A histidine on a strand, flanked by a lysine and a valine, marks this site on the target, a bacterial transcriptional regulator of the ArsR family. Nearby runs a helix lined with serines and basic side chains.

Target sequence: MREHLSPEEIKVFQKVIENDSGRSEMVQLFKLLGDNTRLNIITLLTRKEPLCVEDLMKCTGMEQSAISHQLKKLRAHHIVKAEKVGKHVWYSLEDHHVLQLYNLADEHCCEEHS

Starting minibinder, 75 residues: MSLAERIKKLSPEEKEKALAILASITYELFKRGDDEEDQKTIDEISRIQKEVFGDSEEVFVAWDGVMEALVKDEQ

Backbone model:
Amino acid sequence: MREHLSPEEIKVFQKVIENDSGRSEMVQLFKLLGDNTRLNIITLLTRKEPLCVEDLMKCTGMEQSAISHQLKKLRAHHIVKAEKVGKHVWYSLEDHHVLQLYNLADEHCCEEHS
Amino acid sequence: MSLAERIKKLSPEEKEKALAILASITYELFKRGDDEEDQKTIDEISRIQKEVFGDSEEVFVAWDGVMEALVKDEQ
């Protein structure tokens, strides 16, 4: 339907975007996922989990401090979980909803253009 | 003379102590937040550890110790 919003509809829609702490958390999630390094780590974990920092370094070519920093951020936002087994800490995906979001984005980006 | 060069001249026992000290500093910097200057210091510590110890098992274990300690602090 091609009509302008009523004044009442405008007030309702303004409230939808103004006062929602869930939206702030969503913005932070997209910012977290919108990083090439963090996305690479998530991609590797979708292929095999758990993984340790050494495995991630070898696959990405990144240094110890860079990988560890990204894992700290991912864990703080509950995207990955960490478990010590033997001498090493092993990482796996924690958030099933984030995995679903990743999969949808991956499917979208891998569509053929012809 | 760089800090890495100074550490390389230490005895094996003193090098092990230096590794533990560097790991303790890394832990404290990670614990206090996401400050950009702190991350630069952490990156420099990592470079020093690699220059002195290479890709040795000791370095990986030290870093895993830092990450484990951060997990325990949150529980």

Every structure and effect on binding here is a computed estimate, presumably reasonable but never measured.

At the start, binder F30, W63 and M67 lie against the target helix around S68, while binder D64 and E68 face the target's strands. Each mutant is made from the running best, initially this design, and compared with it. Replacements are always in the binder.

## Mutant 1: F60S/E74D

On binder helix 4, F60 rests against target E54 and M57, and E74 forms a salt bridge with target R75. What happens when both get smaller?

Prediction: Computed binding goes up, and F60S/E74D becomes the running best. S60 only grazes target Q64 and H88, while D74 keeps the bridge. Binder D34 loses its bridge to target K72 and pairs with K73. The ring at 60 seems dispensable, but the contacts do not explain the gain.

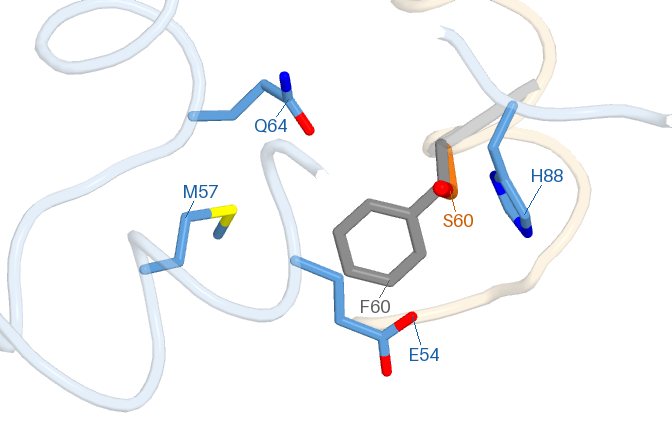
F60S, with the old side chain gray, the new one orange, and target E54, M57, Q64 and H88 blue. Only one of the repeated predictions is pictured each time, with dashes for its possible hydrogen bonds; the text follows the consensus of the predictions, so the two can differ.

## Mutant 2: D43M/S60N

D43, on binder helix 3, hydrogen-bonds to target S65, and S60 makes little contact. How do methionine and asparagine compare?

Prediction: The mutant is inferior by the score. M43 merely brushes target S65, N60 hardly reaches target E54 and Q64, and binder D34 switches from target K73 to K72. Losing the hydrogen bond without gaining packing is a plausible cause.

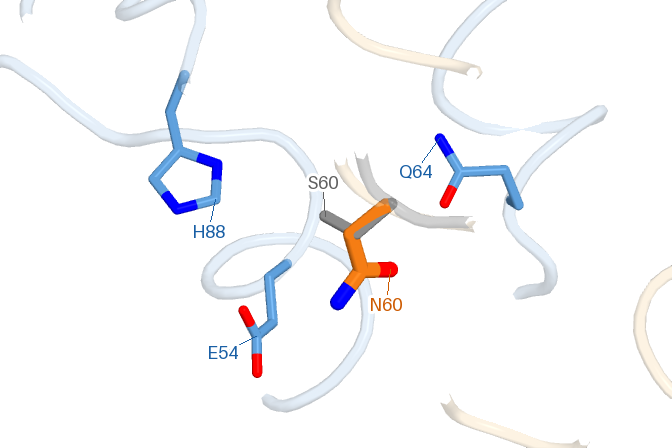
S60N beside target E54, Q64 and H88.

## Mutant 3: I42N/L70K

Binder I42 (helix 3) and L70 (helix 4) lightly touch target S65 and R75, respectively. What if both turn polar?

Prediction: Computed binding drops steeply, with no reliable placement on the target. These hydrophobic residues may support the binder's own fold, and K70 may also repel target R75.

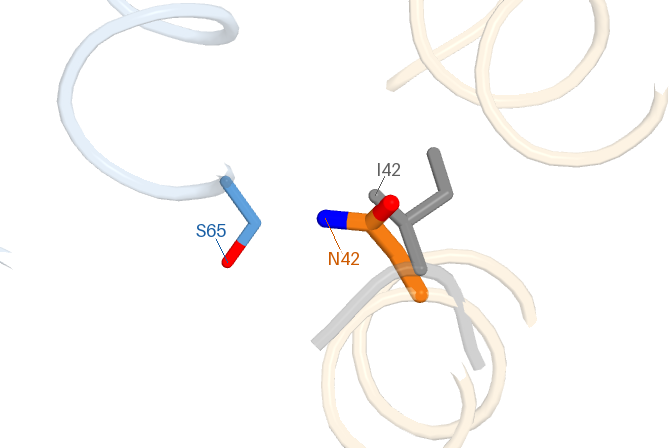
I42N near target S65, overlaid on the earlier design's pose.

## Mutant 4: D34N/L70F

Binder loop residue D34 hydrogen-bonds to target H69 and pairs with K73, while L70 skims target R75. What comes of a neutral amide at 34 and a ring at 70?

Prediction: Predicted binding is much weaker, and the pose is uncertain. Asparagine cannot form a salt bridge, and phenylalanine may crowd its neighbours, so either could be responsible.

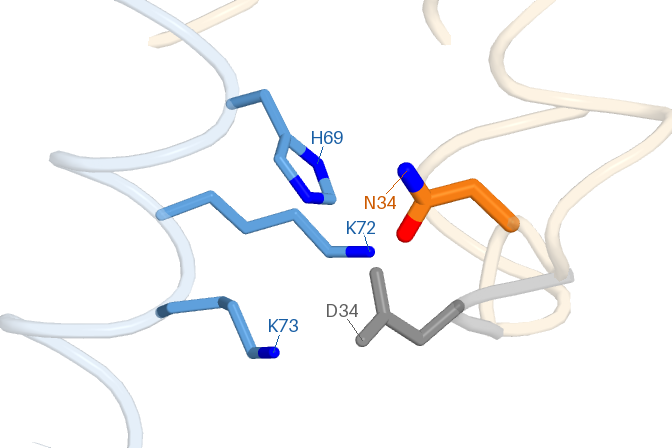
D34N on the earlier design's pose, with target H69, K72 and K73.

## Mutant 5: F30L/D43I/V61K

F30, on binder helix 2, lies against target S68, H69 and K72. D43 bonds to target S65, and V61 leans on target K87. How does replacing all three turn out?

Prediction: It is far inferior by the score, and no dependable complex emerges. Possible costs are the missing ring, the missing hydrogen bond and a positive charge beside target K87.

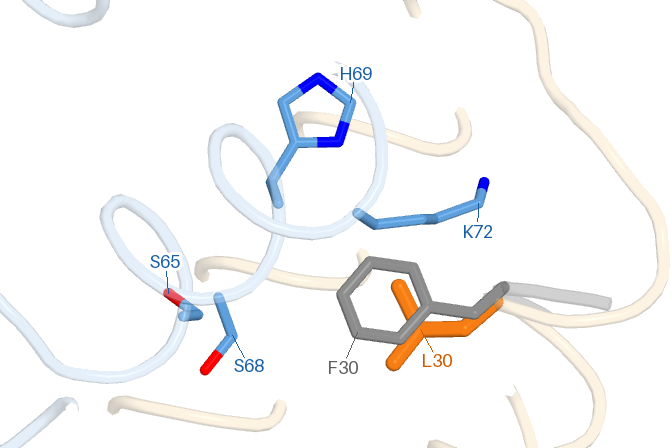
F30L superimposed on the earlier pose, with target S65, S68, H69 and K72.

## Mutant 6: F30H/D34H

Binder F30 and D34 both meet target H69, one by packing and the other by a hydrogen bond. What do two histidines do here?

Prediction: Computed binding falls sharply, leaving the binder's position unresolved. Histidine is more polar than phenylalanine and lacks aspartate's negative charge, so it may suit neither role.

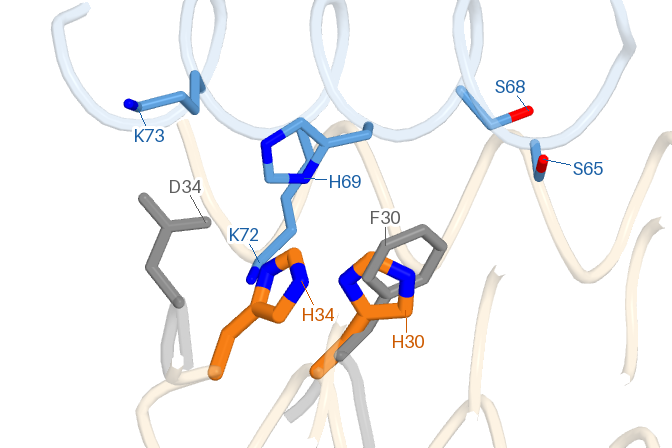
F30H/D34H set on the earlier pose, facing target S68, H69, K72 and K73.

## Mutant 7: K50E/L70E/V71L

K50, on binder helix 3, forms a salt bridge with target E63. V71 rests on target R75, which L70 just reaches. What follows from two glutamates and a leucine?

Prediction: The mutant is much inferior by the score, and its contacts cannot be trusted. Reversing the charge opposite target E63 probably turns attraction into repulsion, though the other replacements may contribute.

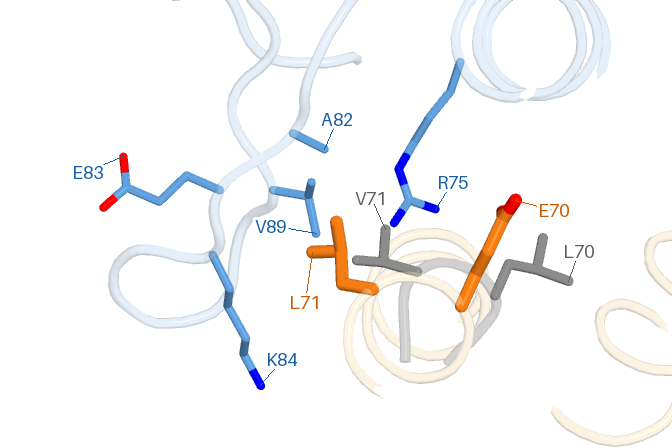
L70E/V71L with target R75, A82, E83, K84 and V89.

## Mutant 8: E57H/S60I/W63F

On binder helix 4, W63 covers target Q64, S65 and S68, while E57 and S60 sit loosely by target H88. How does a smaller ring fare alongside histidine and isoleucine?

Prediction: Predicted binding is far weaker, with no settled pose. Phenylalanine may cover too little of the target helix, but its effect is not isolated.

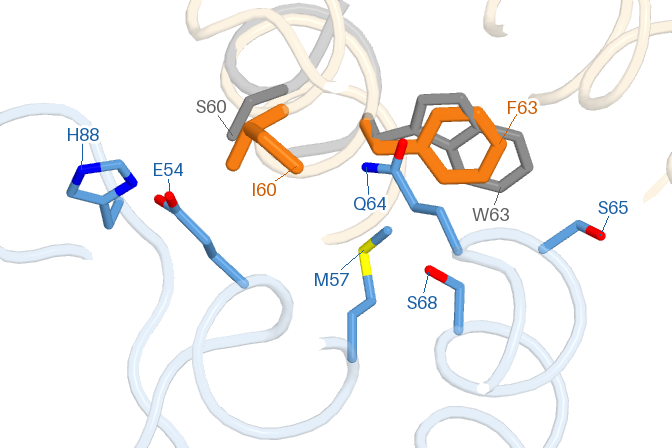
S60I/W63F among target Q64, S65, S68 and H88.

## Mutant 9: L70F/D74E

Binder L70 brushes target R75, and D74 forms a salt bridge with it. What if both grow?

Prediction: Computed binding goes down a long way, and the placement is unreliable. Glutamate at 74 makes that bridge in the starting design, so suspicion leans toward L70F, also present in mutant 4.

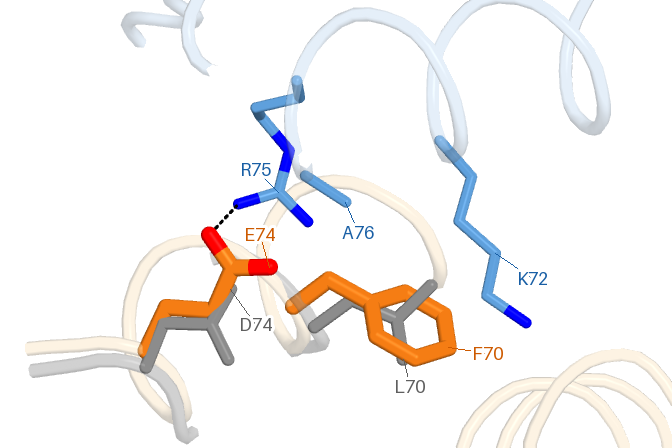
L70F/D74E beside target K72, R75 and A76.

## Mutant 10: D34E/D43E/D74G

Three binder aspartates engage the target helix: D34 at H69 and K73, D43 at S65, and D74 at R75. What happens when two lengthen and the third becomes glycine?

Prediction: The result is far inferior by the score and lacks a clear pose. Glutamates may overshoot their partners, while glycine removes a charge and tends to loosen helices.

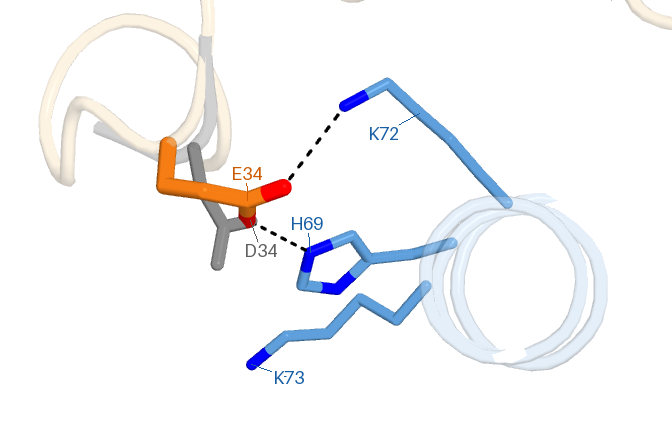
D34E with target H69, K72 and K73.

## Mutant 11: D34E/E68N/D74L

Binder D34, E68 and D74 pair with target K73, K84 and R75, respectively. What is the effect of lengthening the first and neutralizing the others?

Prediction: Modelled binding is much weaker, and no trustworthy arrangement appears. Giving up two salt bridges on this basic surface is a likely cost.

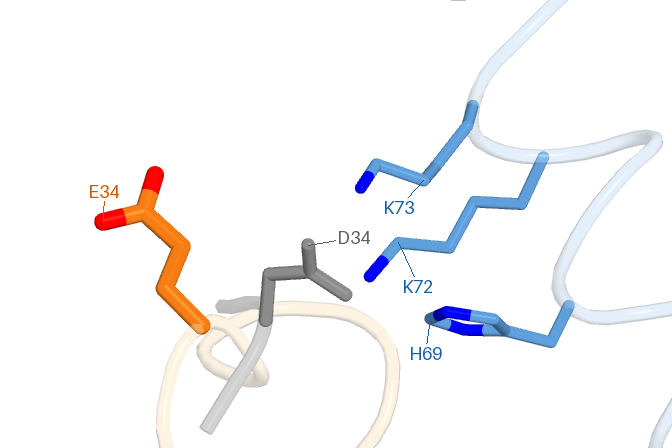
D34E placed on the earlier pose, near target H69, K72 and K73.

## Mutant 12: S46N/W63F/D64V

Binder D64 hydrogen-bonds to target H88 and the backbone of V89. W63 lies over target Q64 and S65, which S46 skims from helix 3. How does this trio of replacements do?

Prediction: Computed binding plunges, and the interface is undefined. Valine's side chain cannot make the hydrogen bonds of D64, which may compound any cost of the smaller ring.

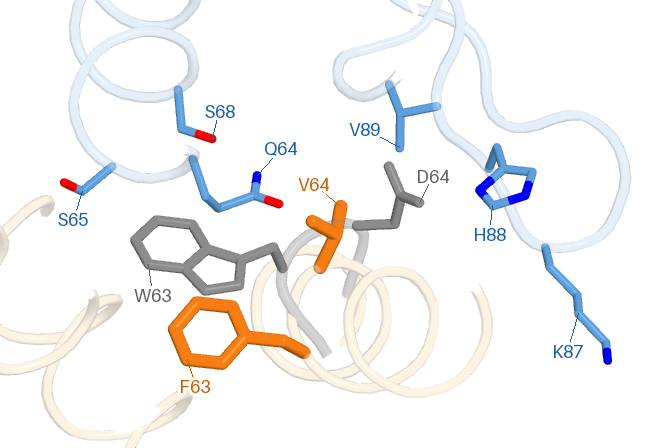
W63F/D64V overlaid on the earlier pose, with target Q64, S65, S68, H88 and V89.

## Mutant 13: S46D/W63F

Binder S46 borders the patch of target Q64, S65 and S68 that W63 covers. What if phenylalanine at 63 comes with an acid at 46?

Prediction: By the score this pair is far inferior, with no credible pose. W63F is the link to mutants 8 and 12, although a new charge at 46 could also hurt.

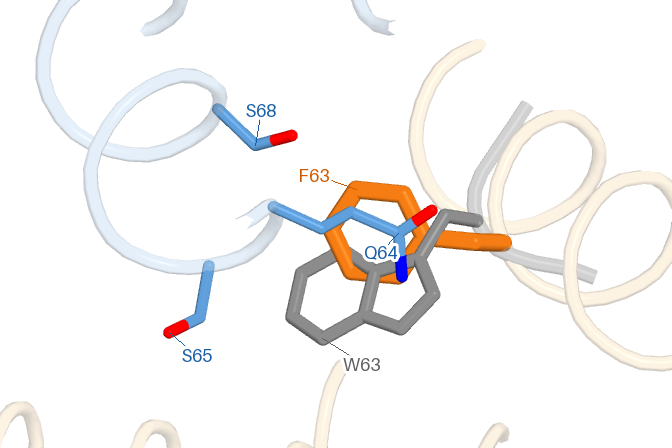
W63F against target Q64, S65 and S68.

## Mutant 14: I42K/E57N/V61Y

Binder V61 sits against target K87. E57 makes glancing contact with target K87 and H88, as I42 does with target S65. Where do these replacements lead?

Prediction: Predicted binding weakens greatly, and the binder's location is in doubt. The contacts offer little explanation, though tyrosine may be too bulky or K42 may disturb the fold.

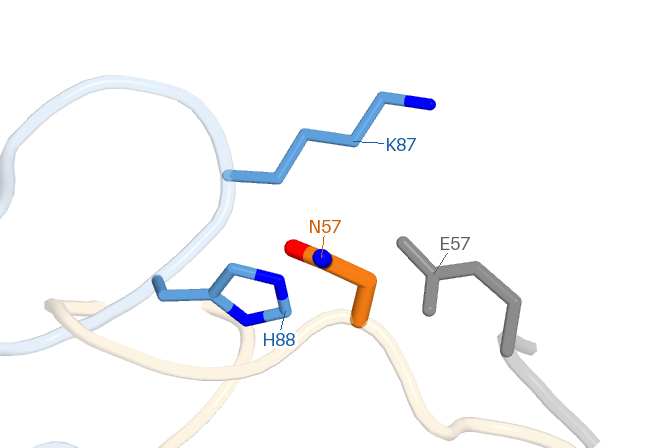
E57N on the earlier design's pose, beside target K87 and H88.

## Mutant 15: D35S/Q39M/E68W

Binder loop residue D35 has no lasting target contact. Q39, on helix 3, touches and hydrogen-bonds to target H69, and E68 pairs with target K84. What do serine, methionine and tryptophan bring?

Prediction: Predicted binding is much stronger, making this the running best. W68 spreads across target A82, E83, K84 and V89, and M39 stays against target H69 without the hydrogen bond. Binder D34 moves its bridge from target K73 to K72, and binder G33 loses its backbone bond to K72. Broad packing on the strands plausibly outweighs the lost K84 bridge, but no replacement can be credited alone.

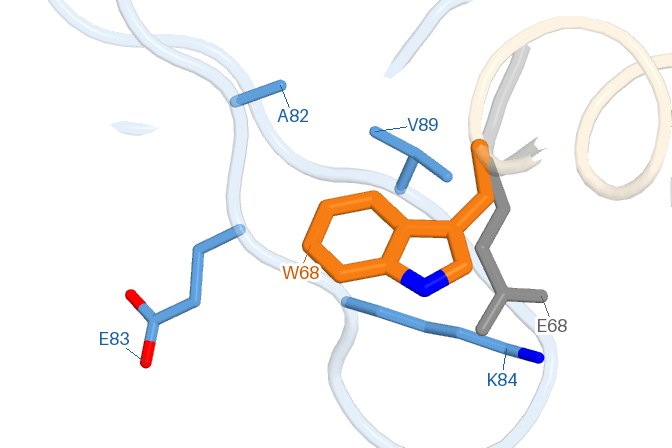
E68W with target A82, E83, K84 and V89.

## Mutant 16: W63F/M67D

Binder W63 and M67 both press on target S68, and M67 also meets target K72. How do a smaller ring and an acid perform?

Prediction: Computed binding goes far down, without a dependable pose. Despite the nearby lysine, a partly buried aspartate may be a poor substitute for methionine's packing, and W63F may add to the loss.

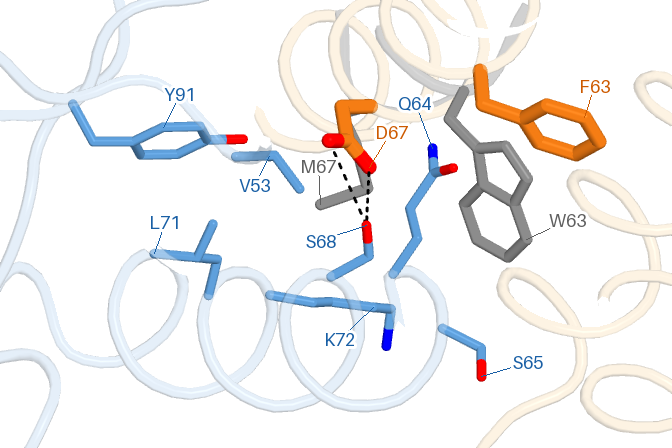
W63F/M67D facing target Q64, S65, S68, L71 and K72.

## Mutant 17: F30L/E57R

Binder F30 spans target S68, H69 and K72, and E57 now hydrogen-bonds to target H88. What changes with leucine and arginine?

Prediction: The mutant is inferior by the score. L30 keeps the packing and backbone hydrogen bond at target K72 but gives up S68 and H69. R57 still bonds to target H88. Binder D34 gains a bridge to target K73, while binder D64 loses its bond to the target V89 backbone. That loss and the reduced helix coverage may explain the decline.

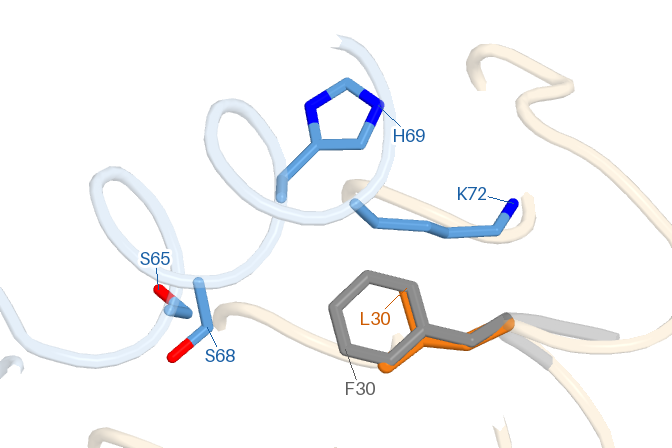
F30L beside target S65, S68, H69 and K72.

## Mutant 18: V61L/W63F

Binder V61 contacts target K87, and W63 covers target Q64, S65 and S68. What do two conservative replacements do?

Prediction: Predicted binding is far weaker. Both new side chains keep the same partners, yet hydrogen bonds vanish between binder E57 and target H88, and between binder D64 and the target V89 backbone. The altered sizes may shift how helix 4 sits.

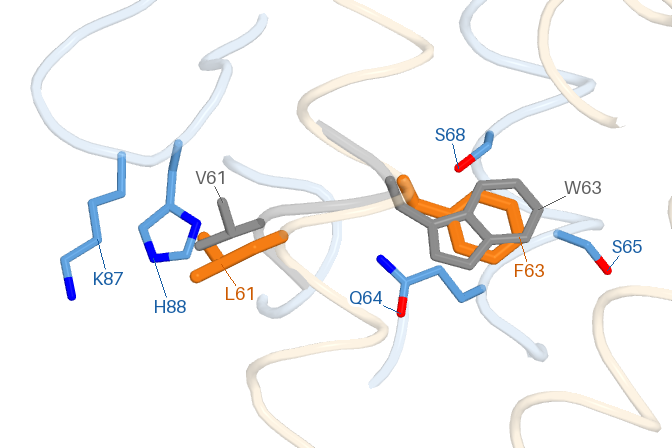
V61L/W63F with target Q64, S65, S68, K87 and H88.

## Mutant 19: D34G/V61P

Binder D34 holds target H69 and K72, while V61 rests on target K87. What results from glycine in the loop and proline in helix 4?

Prediction: Computed binding goes down heavily. G34 scarcely reaches target H69, and P61 has no stable contact. Binder M39 gains packing on target S65 and W63 a hydrogen bond to target S68, but F30 lets go of target K72 and K50 of target E63. A looser loop and a distorted helix could account for such widespread change.

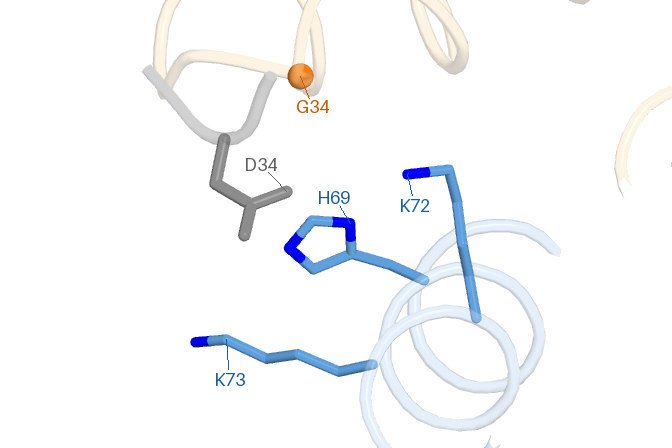
D34G near target H69, K72 and K73.

## The overall best

Mutant 15 is the best design, far superior to the start by the score. It carries F60S/E74D together with D35S/Q39M/E68W, and its interface is predicted with confidence.

Final sequence: MSLAERIKKLSPEEKEKALAILASITYELFKRGDSEEDMKTIDEISRIQKEVFGDSEEVSVAWDGVMWALVKDDQ

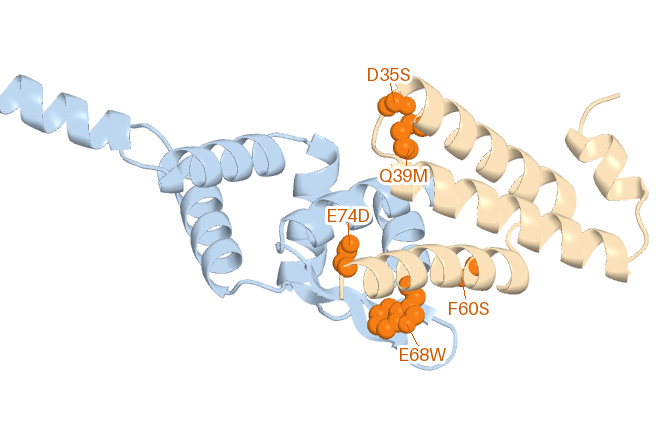
The whole final complex, with the target pale blue, the binder pale orange and side chains that differ from the start as orange spheres.

## What this target wants

The predictions favor large aromatic and hydrophobic side chains along the target helix: binder F30 over S68, H69 and K72, and binder W63 over Q64, S65 and S68, supported by M39, M67 and V71. Toward the strands, they favor a broad ring at binder 68 and a compact valine at 61 beside target K87. Position 60 can be small.

Around this packing, the favored design matches polar partners. Binder aspartates 34, 43, 64 and 74 meet target H69 and K72, S65, H88 and V89, and R75, respectively. Binder E57 bonds to target H88, and K50 pairs with target E63.

The predictions disfavor mutants that shrink the rings at 30 or 63, lengthen or neutralize those aspartates, reverse the charge at 50, put an acid at 67, or replace V61 or the lightly contacting I42 and L70. Every mutant combines replacements, so each preference is an inference, with the case for keeping W63 among the most consistent.